Researcher: The target is a CGNR zinc finger domain-containing protein from a Candidatus Dormibacteraeota bacterium. Its site spans helices and neighbouring loops, mixing charged and hydrophobic side chains.

The target sequence is: MADDKAAPGRLALVQDFVNTAEWDEDRDDLATPEGLAAWLAGQGLPGERPDEDDVRRAVRLREAIRMLCVANNGGVLRDGDLDELNRAAESARLRPRFRSGGASELEPEAGGLEGALGRVVAAIHEAMAQGTWSRLKGCRNEACQYAFYDHTRNHAGAWCSMQSCGNREKARRFRSSRRDATPPET

The starting binder, an antibody Fv, is: VH: QVQLQQWGAGLLKPSETLSLTCAVYGGKAIPNYNSWIRQPPGKGLEWIGEIFFVHLPTYNPSLKSRVTISVDTSKNQFSLKLSSVTAADTAVYYCARQALPNRGGAFANWGQGTLVTVSS VL: DVVMTQSPLSLPVTPGEPASISCRSSQSLSNSNGDNLHDWYLQKPGQSPQLLIYLVSNLDSGVPDRFSGSGSGTDFTLKISRVEAEDVGVYYCMQSLHSKYTFGQGTKVEIK

The two are predicted to dock like this:
């Protein structure tokens, strides 16, 4: 049960970013400048002092990515969701970096918040190239929409947790637990 | 079934602030796109703006300098303020909700409407 | 801005006859997955608008099957196979793909 919904590799960064909000639990770790600063510290940027505009940019990208995850589970995208990813990539100035052994990746030239958001988008791009992107889904419970990785063999996983979202009285919406094995906040 | 019920003052003088409230029943106000739409008498529909969660408003550019949409999660309500009204702001105002993700951006639920008249 | 243009703007009908309303958008309403974010609403006299058809062709709950929608890209059509007296009102198309959501001008359907 625990980590069976965790995304592999760098796609876990995307999953964790989306899951900084858990709507079913009325939690948003990025809702304030202090919360965004804490997230940036976790990204190796402990000295950043984001403002309310930075919060809006980060949350806008997060929710655009959540909608892409929901689209992987049968949802419908609005035009602005893809624009947010493209804008973040452009602001980060993502560049290919080639390495020996036939390796390459996208890296941001920008620092700070723009660079951190760029790394999230670069991880999405990598997952699309590796064929793992379509398995990162938003829960079908509309009140939830927590991001989970569908490890099922037939790609048919629809719920972040059958016990909490698949069976729950709360409408037919989807949510996933945090990447940790400790779901409840205490 | 989600239902919307709205209220607010219907008669304003020029330069006052329009203020309307919409209550959500049968569902949570978040995480959803909660919108305001207006209709001048005898005219078509104009989207005013929306808000997702408490931090992500998007407003019609023609109105955005005067519009604030907000959510009170403890009361399960969202609201519209439109500052510096003129006679051109006379309209029936509706709250509405999108039925994401299964119905795209469609407004599946509408409030009953509130006529706001701005006197001269 | 995406301009939504309806034709006709006034549609007198005889009960039992078919009716058709056209909606054209100034930009494609198709997202990258091929979904078209186009809806139809009916505003009956004295009422709030109500959703009839979402995502081009899906009837909202409780909408009679005499209503149908079709189209893609920039051209969309609402059809009523047999108009009934309760179908009078103003029909609006809407797009929600592009963030400033826009409605058509409305088509007033009334009994001759």
């Amino acid at each position: 049960m625990a980590d069976d919904k965790a995304a592999p590799g760098r796609l876990a960064l995307v999953q964790d970013f989306v899951n900084t909000a858990e709507w079913d639990e009325d939690r948003d770790d990025l809702a304030t400048p202090e919360g965004l600063a804490a997230w940036l510290a976790g990204q190796g940027l402990p000295g950043e002092r984001p403002d309310e505009d930075d919060v809006r940019r980060a949350v806008r990208l997060r929710e655009a990515i959540r909608m892409l995850c929901v689209a992987n589970n049968g949802g419908v995208l609005r035009d602005g969701d893809l624009d947010e990813l493209n804008r973040a990539a452009e602001s980060a100035r993502l560049r290919p970096r080639f390495r020996s052994g036939g390796a390459s990746e996208l890296e941001p030239e920008a620092g700070g918040l723009e660079g951190a958001l760029g790394r999230v988008v670069a991880a999405i791009h990598e997952a699309m190239a590796q064929g793992t992107w379509s398995r990162l889904k938003g829960c079908r419970n509309e009140a939830c929409q927590y991001a989970f990785y569908d490890h099922t063999r037939n790609h048919a996983g629809a719920w972040c947790s059958m016990q909490s979202c698949g069976n729950r009285e709360k409408a037919r919406r989807f949510r996933s637990s945090r990447r940790d094995a400790t779901p409840p906040e205490t | 079934q989600v239902q919307l019920q709205q209220w607010g003052a219907g008669l304003l003088k020029p330069s006052e602030t329009l203020s309307l409230t919409c209550a959500v029943y049968g569902g949570k106000a978040i995480p959803n796109y909660n919108s305001w739409i207006r209709q001048p008498p005898g005219k078509g529909l104009e989207w005013i703006g929306e808000i997702f969660f408490v931090h992500l408003p998007t407003y019609n550019p023609s109105l955005k300098s005067r519009v604030t949409i907000s959510v009170d999660t403890s009361k399960n309500q969202f609201s519209l303020k439109l500052s510096s009204v003129t006679a051109a702001d006379t309209a029936v105002y509706y709250c509405a909700r999108q039925a994401l993700p299964n119905r795209g951006g469609a407004f599946a639920n509408w409030g009953q409407g509130t006529l706001v008249t701005v006197s001269s | 801005d995406v301009v939504m243009t309806q034709s006709p703007l006034s549609l007198p009908v005889t009960p039992g006859e078919p009716a058709s309303i056209s909606c054209r958008s100034s930009q494609s309403l198709s997202n990258s997955n091929g979904d078209n974010l186009h809806d139809w609403y009916l505003q009956k006299p004295g009422q709030s608008p109500q959703l009839l058809i979402y995502l081009v062709s899906n009837l909202d709950s409780g909408v009679p099957d005499r209503f149908s929608g079709s189209g893609s890209g920039t051209d969309f059509t609402l059809k009523i196979s047999r108009v009934e007296a309760e179908d009078v009102g103003v029909y609006y198309c809407m797009q929600s793909l592009h963030s400033k959501y826009t409605f058509g001008q409305g088509t007033k359907v009334e009994i001759k």

Modeller: Every structure and binding effect here comes from a prediction model, with no laboratory measurement behind it. Binder residues are marked heavy or light and numbered sequentially along each chain; the rest are the target's. The baseline is the best design so far.

Researcher: Heavy G104, in CDR-H3, only grazes V76. Is heavy G104L deleterious to binding?

Modeller: Yes, it is predicted to be deleterious, so glycine stays. The mutant has no reliable placement on the target. The loop may need glycine's small size or flexibility.

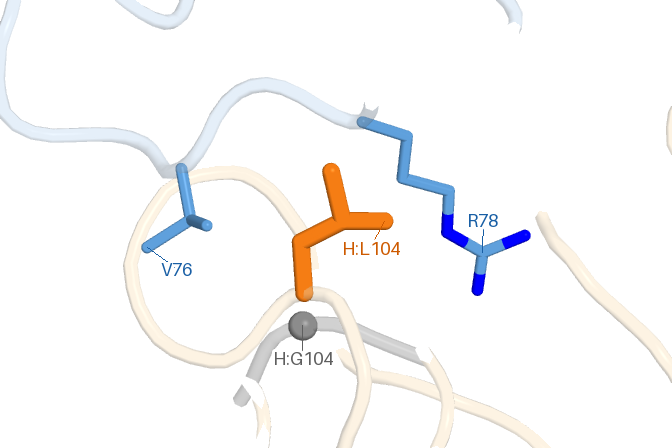
Heavy G104L is shown with the old residue in gray, the new in orange, and target V76 and R78 in blue. The close-ups each come from a single predicted structure, whose polar contacts are dashed; the text counts only contacts that most of the models share.

Researcher: Light N33, in CDR-L1, brushes L77. Could light N33L cost the binder some grip?

Modeller: Yes, the predicted grip loosens, and the change is dropped. The binding pose is uncertain, so contacts cannot explain why.

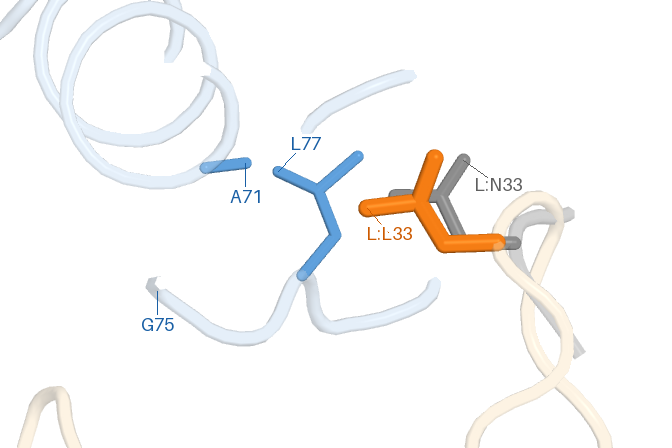
Light N33L is shown with target A71, G75 and L77.

Researcher: Heavy K28 in CDR-H1 forms a salt bridge with D26, heavy P101 in CDR-H3 rests against V70 and E142, and light L37 in CDR-L1 meets V76. Is heavy K28I/P101G with light L37M neutral for binding?

Modeller: No, it is predicted to be severely detrimental and is discarded. No dependable pose emerges. Losing a charge pair and proline's rigidity could both matter, but the changes cannot be separated.

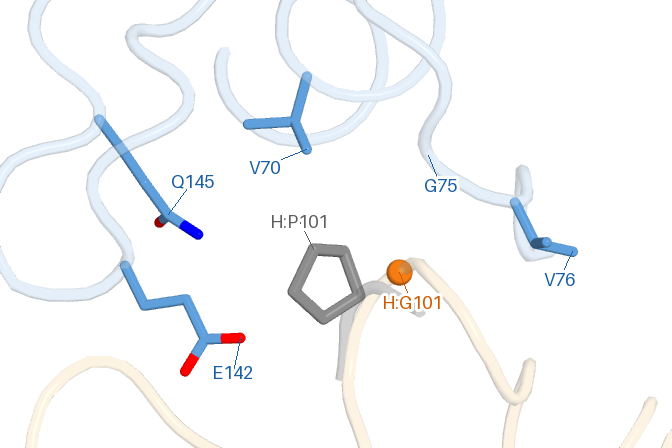
Heavy P101G is shown with target V70, G75, V76, E142 and Q145.

Researcher: Heavy G104 and light L37 lie by V76, while light L97 in CDR-L3 contacts D79. Is heavy G104Y with light L37Y/L97W deleterious?

Modeller: Yes, strongly so in the prediction, and the starting design remains the baseline. The pose is unresolved, though so much aromatic bulk might crowd this target loop.

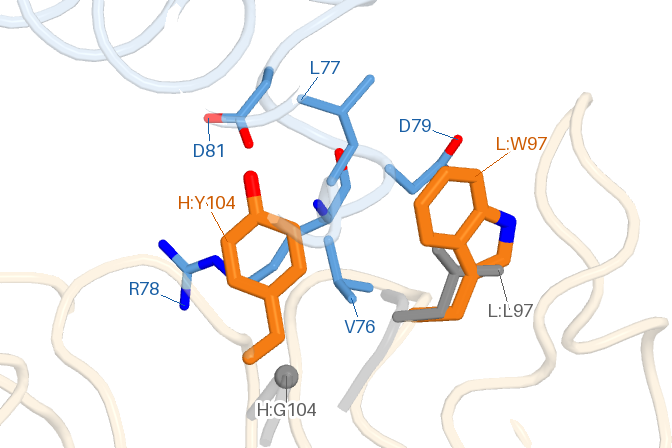
Light L97W and heavy G104Y are overlaid on the baseline pose, with target V76, L77, R78, D79 and D81.

Researcher: Heavy N102, in CDR-H3, just reaches E142. Could heavy N102L weaken the grip?

Modeller: No, the modelled grip tightens, and this becomes the baseline. Leucine sits against V70 and E142. Heavy L100 gains contact with R78 and heavy P101 with G75, while heavy L56 leaves E63. A nonpolar side chain probably suits the surface around V70 better than an amide does.

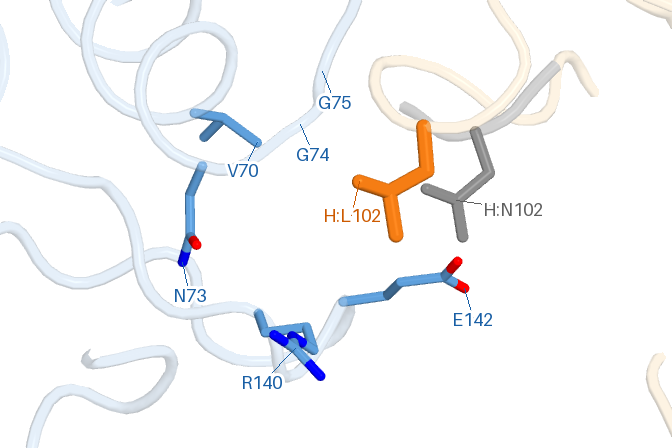
Heavy N102L is shown with target V70, G74, G75, R140 and E142.

Researcher: Heavy Y33 in CDR-H1 lies against R78 and hydrogen-bonds to it, and light N33 skims L77. Light L97 contacts R78 and D79, with a backbone hydrogen bond to the latter. Is heavy Y33T with light N33D/L97F neutral?

Modeller: Yes, computed binding is about the same, so the baseline stands. Neither heavy T33 nor light D33 holds a contact, while light F97 preserves leucine's interactions. Heavy L100 shifts from R78 to E142, heavy L102 shifts from E142 to G74, and heavy H55 reaches V59. Gains may offset losses.

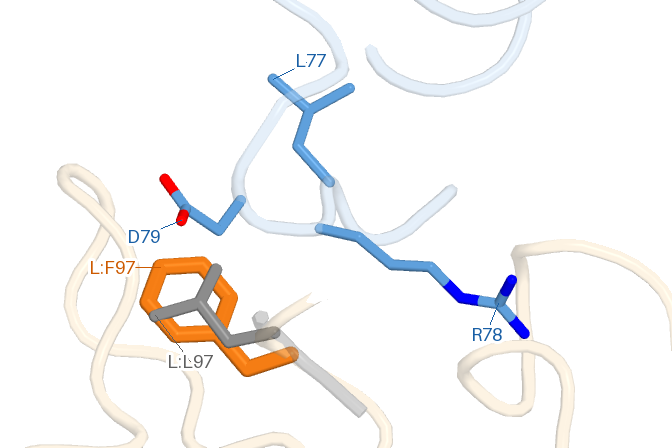
Light L97F is shown with target L77, R78 and D79.

Researcher: Heavy K28 pairs with D26, heavy F53 in CDR-H2 meets W23 and D28, and light L97 holds R78 and D79. Is heavy K28N/F53L with light L97H deleterious?

Modeller: Yes, it is predicted to harm binding and is not kept. The pose shifts, heavy N28 loses D26, and heavy L53 contacts W23 and E63. Light H97 retains only D79, without the backbone bond. The lost salt bridge and reduced packing around R78 are plausible causes.

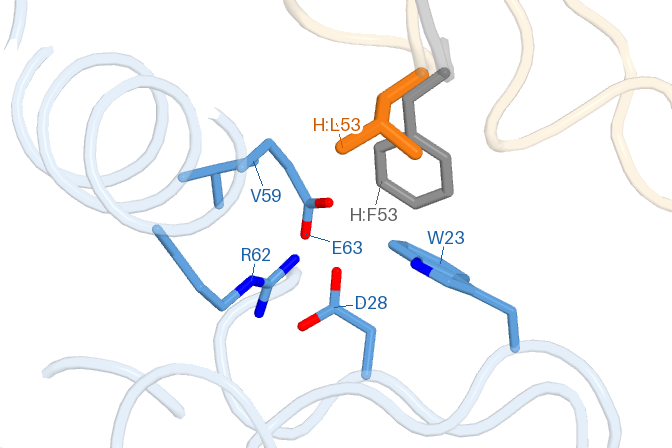
Heavy F53L is shown with target W23, D28, V59, R62 and E63.

Researcher: Heavy L102 touches V70 and E142, light L55 in CDR-L2 touches V76, and light Y101 in CDR-L3 both leans on and hydrogen-bonds to R78. Could heavy L102T with light L55M/Y101H cost some grip?

Modeller: Yes, the expected grip loosens, so the baseline holds. Heavy T102 merely grazes G75 and V76. Light M55 keeps V76, and light H101 keeps the hydrogen bond without the packing. R78 also loses its bond to heavy Y33 and its contact with heavy L100. Sparser packing may be responsible, though no single change is isolated.

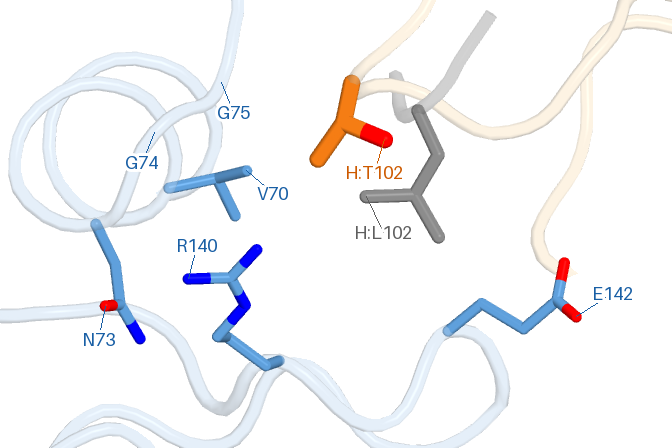
Heavy L102T is shown with target V70, G74, G75 and E142.

Researcher: Is heavy L102S alone, replacing that leucine against V70 and E142, neutral?

Modeller: No, it is predicted to be detrimental, and leucine stays. Serine hydrogen-bonds to E142 but gives up V70; heavy L100 loses R78, while heavy L56 gains V59. An exposed hydrogen bond competes with water and probably cannot repay the lost hydrophobic contact. That also fits leucine's advantage over asparagine.

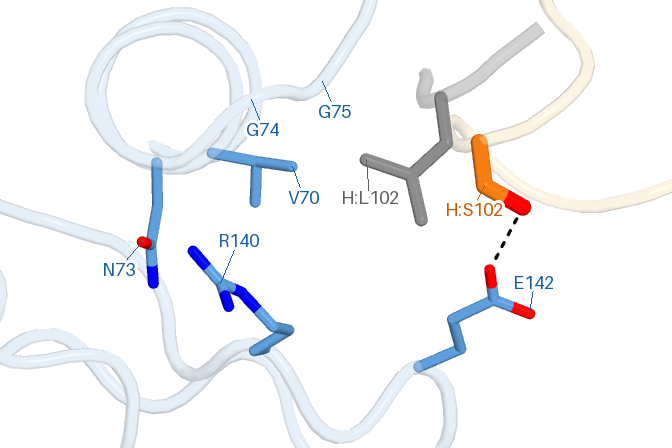
Heavy L102S is shown with target V70, G74, G75 and E142.

Researcher: Heavy P31 in CDR-H1 touches W23. Heavy T58 in CDR-H2 and heavy G105 in CDR-H3 have no lasting target contact. Is heavy P31F/T58D/G105F deleterious?

Modeller: No, it is predicted to be advantageous, and all three changes join the baseline. Heavy F31 lies against W23 and D26, heavy F105 meets R78, and heavy D58 remains unengaged. Heavy F53 gains E63, and heavy H55 bonds to the backbone of A31. Meanwhile, R78 loses its interactions with heavy Y33 and its salt bridge to heavy E50. The broad aromatic surfaces may outweigh those losses, but individual credit is unknown.

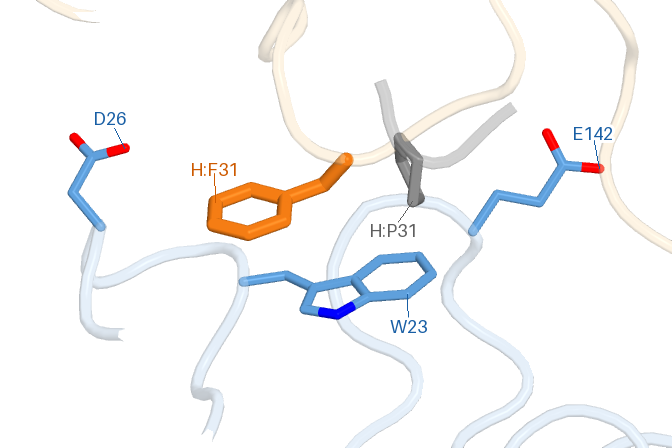
Heavy P31F is shown with target W23, D26 and E142.

Researcher: Heavy Y33 now only brushes R78. Could heavy Y33Q loosen the grip?

Modeller: No, the predicted grip stays much as before, and tyrosine is retained. Glutamine hydrogen-bonds to R78, but the cost of shedding water and fixing a flexible side chain may cancel the gain.

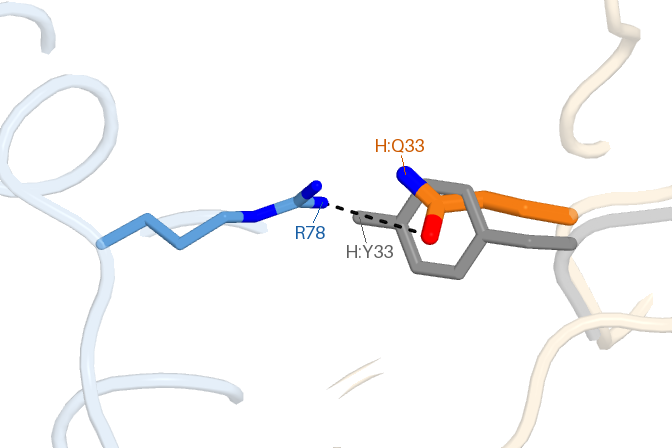
Heavy Y33Q is shown with target R78.

Researcher: In CDR-H2, heavy F52 contacts W23 and E63, while heavy H55 touches V55 and A31, bonding to the latter's backbone. Heavy L100 in CDR-H3 meets W23, E142 and Q145. Is heavy F52L/H55Q/L100G neutral?

Modeller: No, it is computed to be beneficial and becomes the baseline. Heavy L52 keeps E63, heavy Q55 rests against R56, and the backbone of heavy G100 hydrogen-bonds to E142. Heavy E50 regains its salt bridge with R78, heavy F105 reaches M67, and light Y101 settles against R78. Together, the less bulky residues may let the loops seat more closely.

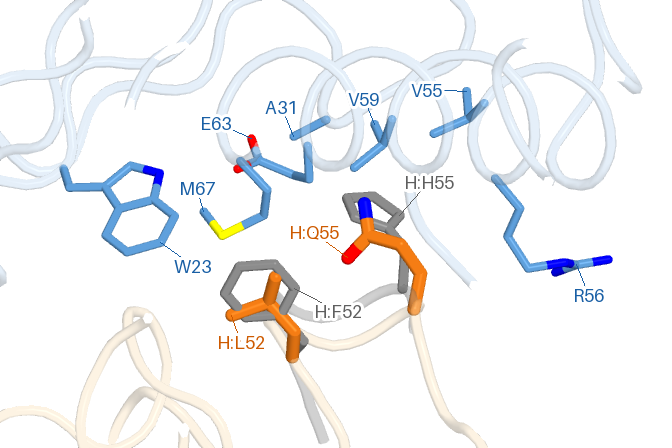
Heavy F52L/H55Q is shown with target W23, A31, V55, R56 and E63.

Researcher: Heavy F53 touches W23 and E63, heavy F105 touches M67, V76 and R78, and light L97 still holds R78 and D79. Is heavy F53Y/F105W with light L97I deleterious?

Modeller: Yes, predicted binding suffers, and the mutant is set aside. Heavy Y53 moves to V59 and D28, hydrogen-bonding to the aspartate. Heavy W105 loses V76, light I97 scarcely reaches its partners, and the heavy E50 salt bridge breaks. The larger, more polar rings may fit less well, although these changes are not separated.

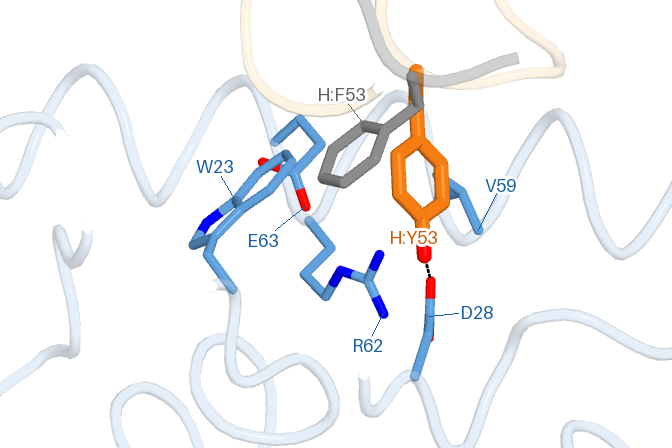
Heavy F53Y is shown with target W23, D28, V59, R62 and E63.

Researcher: Heavy Y33 skims M67 and R78, heavy G100 bonds to E142, and light L97 lies against R78 and D79. Could heavy Y33L/G100R with light L97M cost some grip?

Modeller: No, the modelled grip is about the same, and the baseline is kept. Heavy L33 disengages, while heavy R100 contacts M67 and bonds through its backbone to Q145. Light M97 keeps both partners but lacks the backbone bond to D79. Heavy L102 trades G74 and G75 for V70 and E142, and heavy E50 loses its salt bridge. The new packing may balance the lost polar interactions.

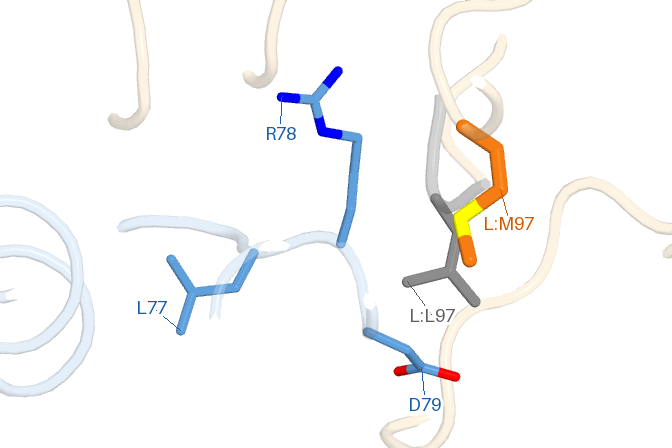
Light L97M is shown with target L77, R78 and D79.

Researcher: Heavy L52 meets E63, with heavy Y33 still skimming M67 and R78 and light L97 holding R78 and D79. Is heavy Y33V/L52R with light L97I neutral?

Modeller: Yes, it is predicted to be neutral and is not carried forward. Heavy V33 has no stable contact, heavy R52 only grazes E63 despite their opposite charges, and light I97 just reaches R78. The heavy E50 salt bridge goes. New contacts from heavy Q55 to V55 and a hydrogen bond from light S32 to D79 may compensate.

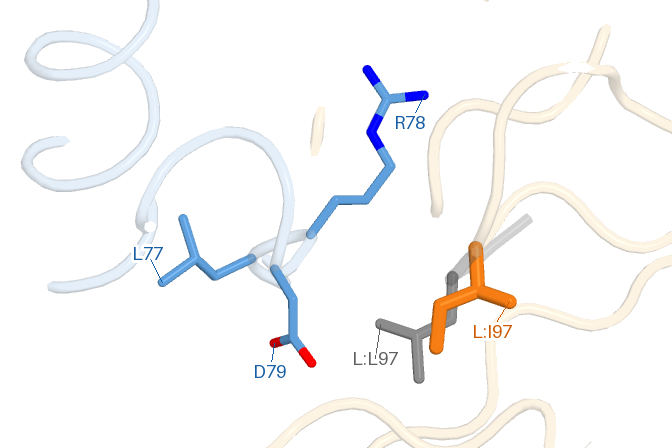
Light L97I is shown with target L77, R78 and D79.

Researcher: Light N31, in CDR-L1, hydrogen-bonds to the backbone of L77. Is light N31D deleterious?

Modeller: No, it is neutral in the prediction, so asparagine stays. Aspartate also bonds to that backbone, probably because both offer an accepting oxygen at a similar reach.

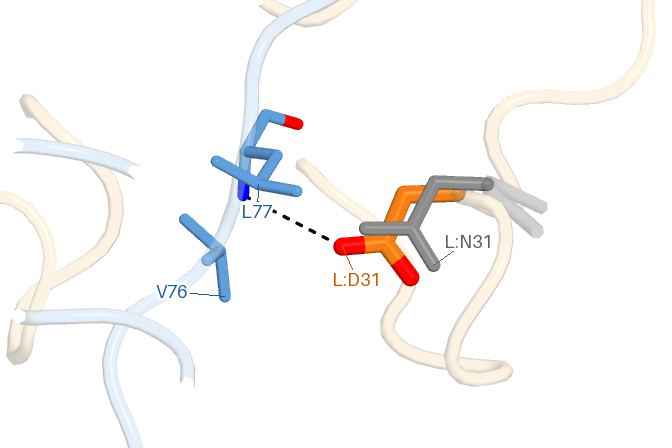
Light N31D is shown with target V76 and L77.

Researcher: Which design comes out best overall?

Modeller: The one carrying heavy P31F/F52L/H55Q/T58D/L100G/N102L/G105F, with the light chain unchanged. It is predicted to bind far better than the start, and its modelled interface is confident.

Its sequence is: VH: QVQLQQWGAGLLKPSETLSLTCAVYGGKAIFNYNSWIRQPPGKGLEWIGEILFVQLPDYNPSLKSRVTISVDTSKNQFSLKLSSVTAADTAVYYCARQAGPLRGFAFANWGQGTLVTVSS VL: DVVMTQSPLSLPVTPGEPASISCRSSQSLSNSNGDNLHDWYLQKPGQSPQLLIYLVSNLDSGVPDRFSGSGSGTDFTLKISRVEAEDVGVYYCMQSLHSKYTFGQGTKVEIK

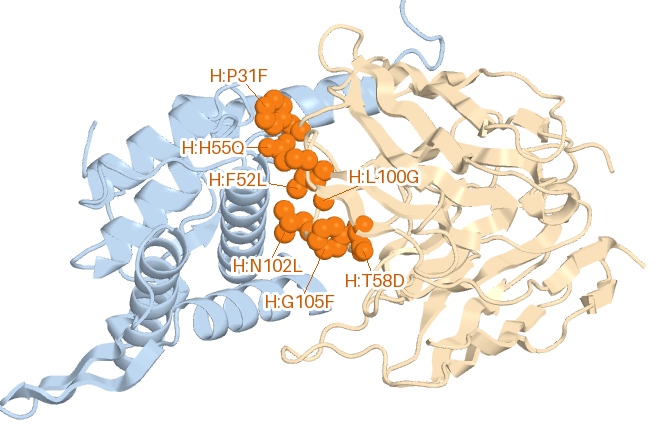
The final complex is shown with the target in pale blue, the binder in pale orange, and side chains that differ from the start as orange spheres.

Researcher: What does this target want from a binder?

Modeller: The predictions favor nonpolar packing from CDR-H3: heavy P101 against M67, V70 and G75, heavy L102 against G74, G75 and R140, and heavy F105 against M67, V76 and R78. Only the leucine's benefit is isolated. They also favor aromatic heavy F31 and F53 around W23, compact heavy L52 and L56 by E63, and light L37 and L55 over V76.

Salt bridges frame that packing, joining heavy K28 to D26, heavy E50 to R78 and heavy R103 to E142. Light N31, L97, H98 and Y101 supply hydrogen bonds along L77 to D79. Heavy position 33 tolerates varied side chains, and light position 31 accepts asparagine or aspartate.

The predictions argue against small polar residues at heavy 102, bulk at heavy 104 and leucine at light 33. Replacing heavy K28, heavy F53 or light L37 also looks risky, though that evidence comes only from combined changes. An added hydrogen bond does not by itself promise better predicted binding, especially when it costs hydrophobic contact.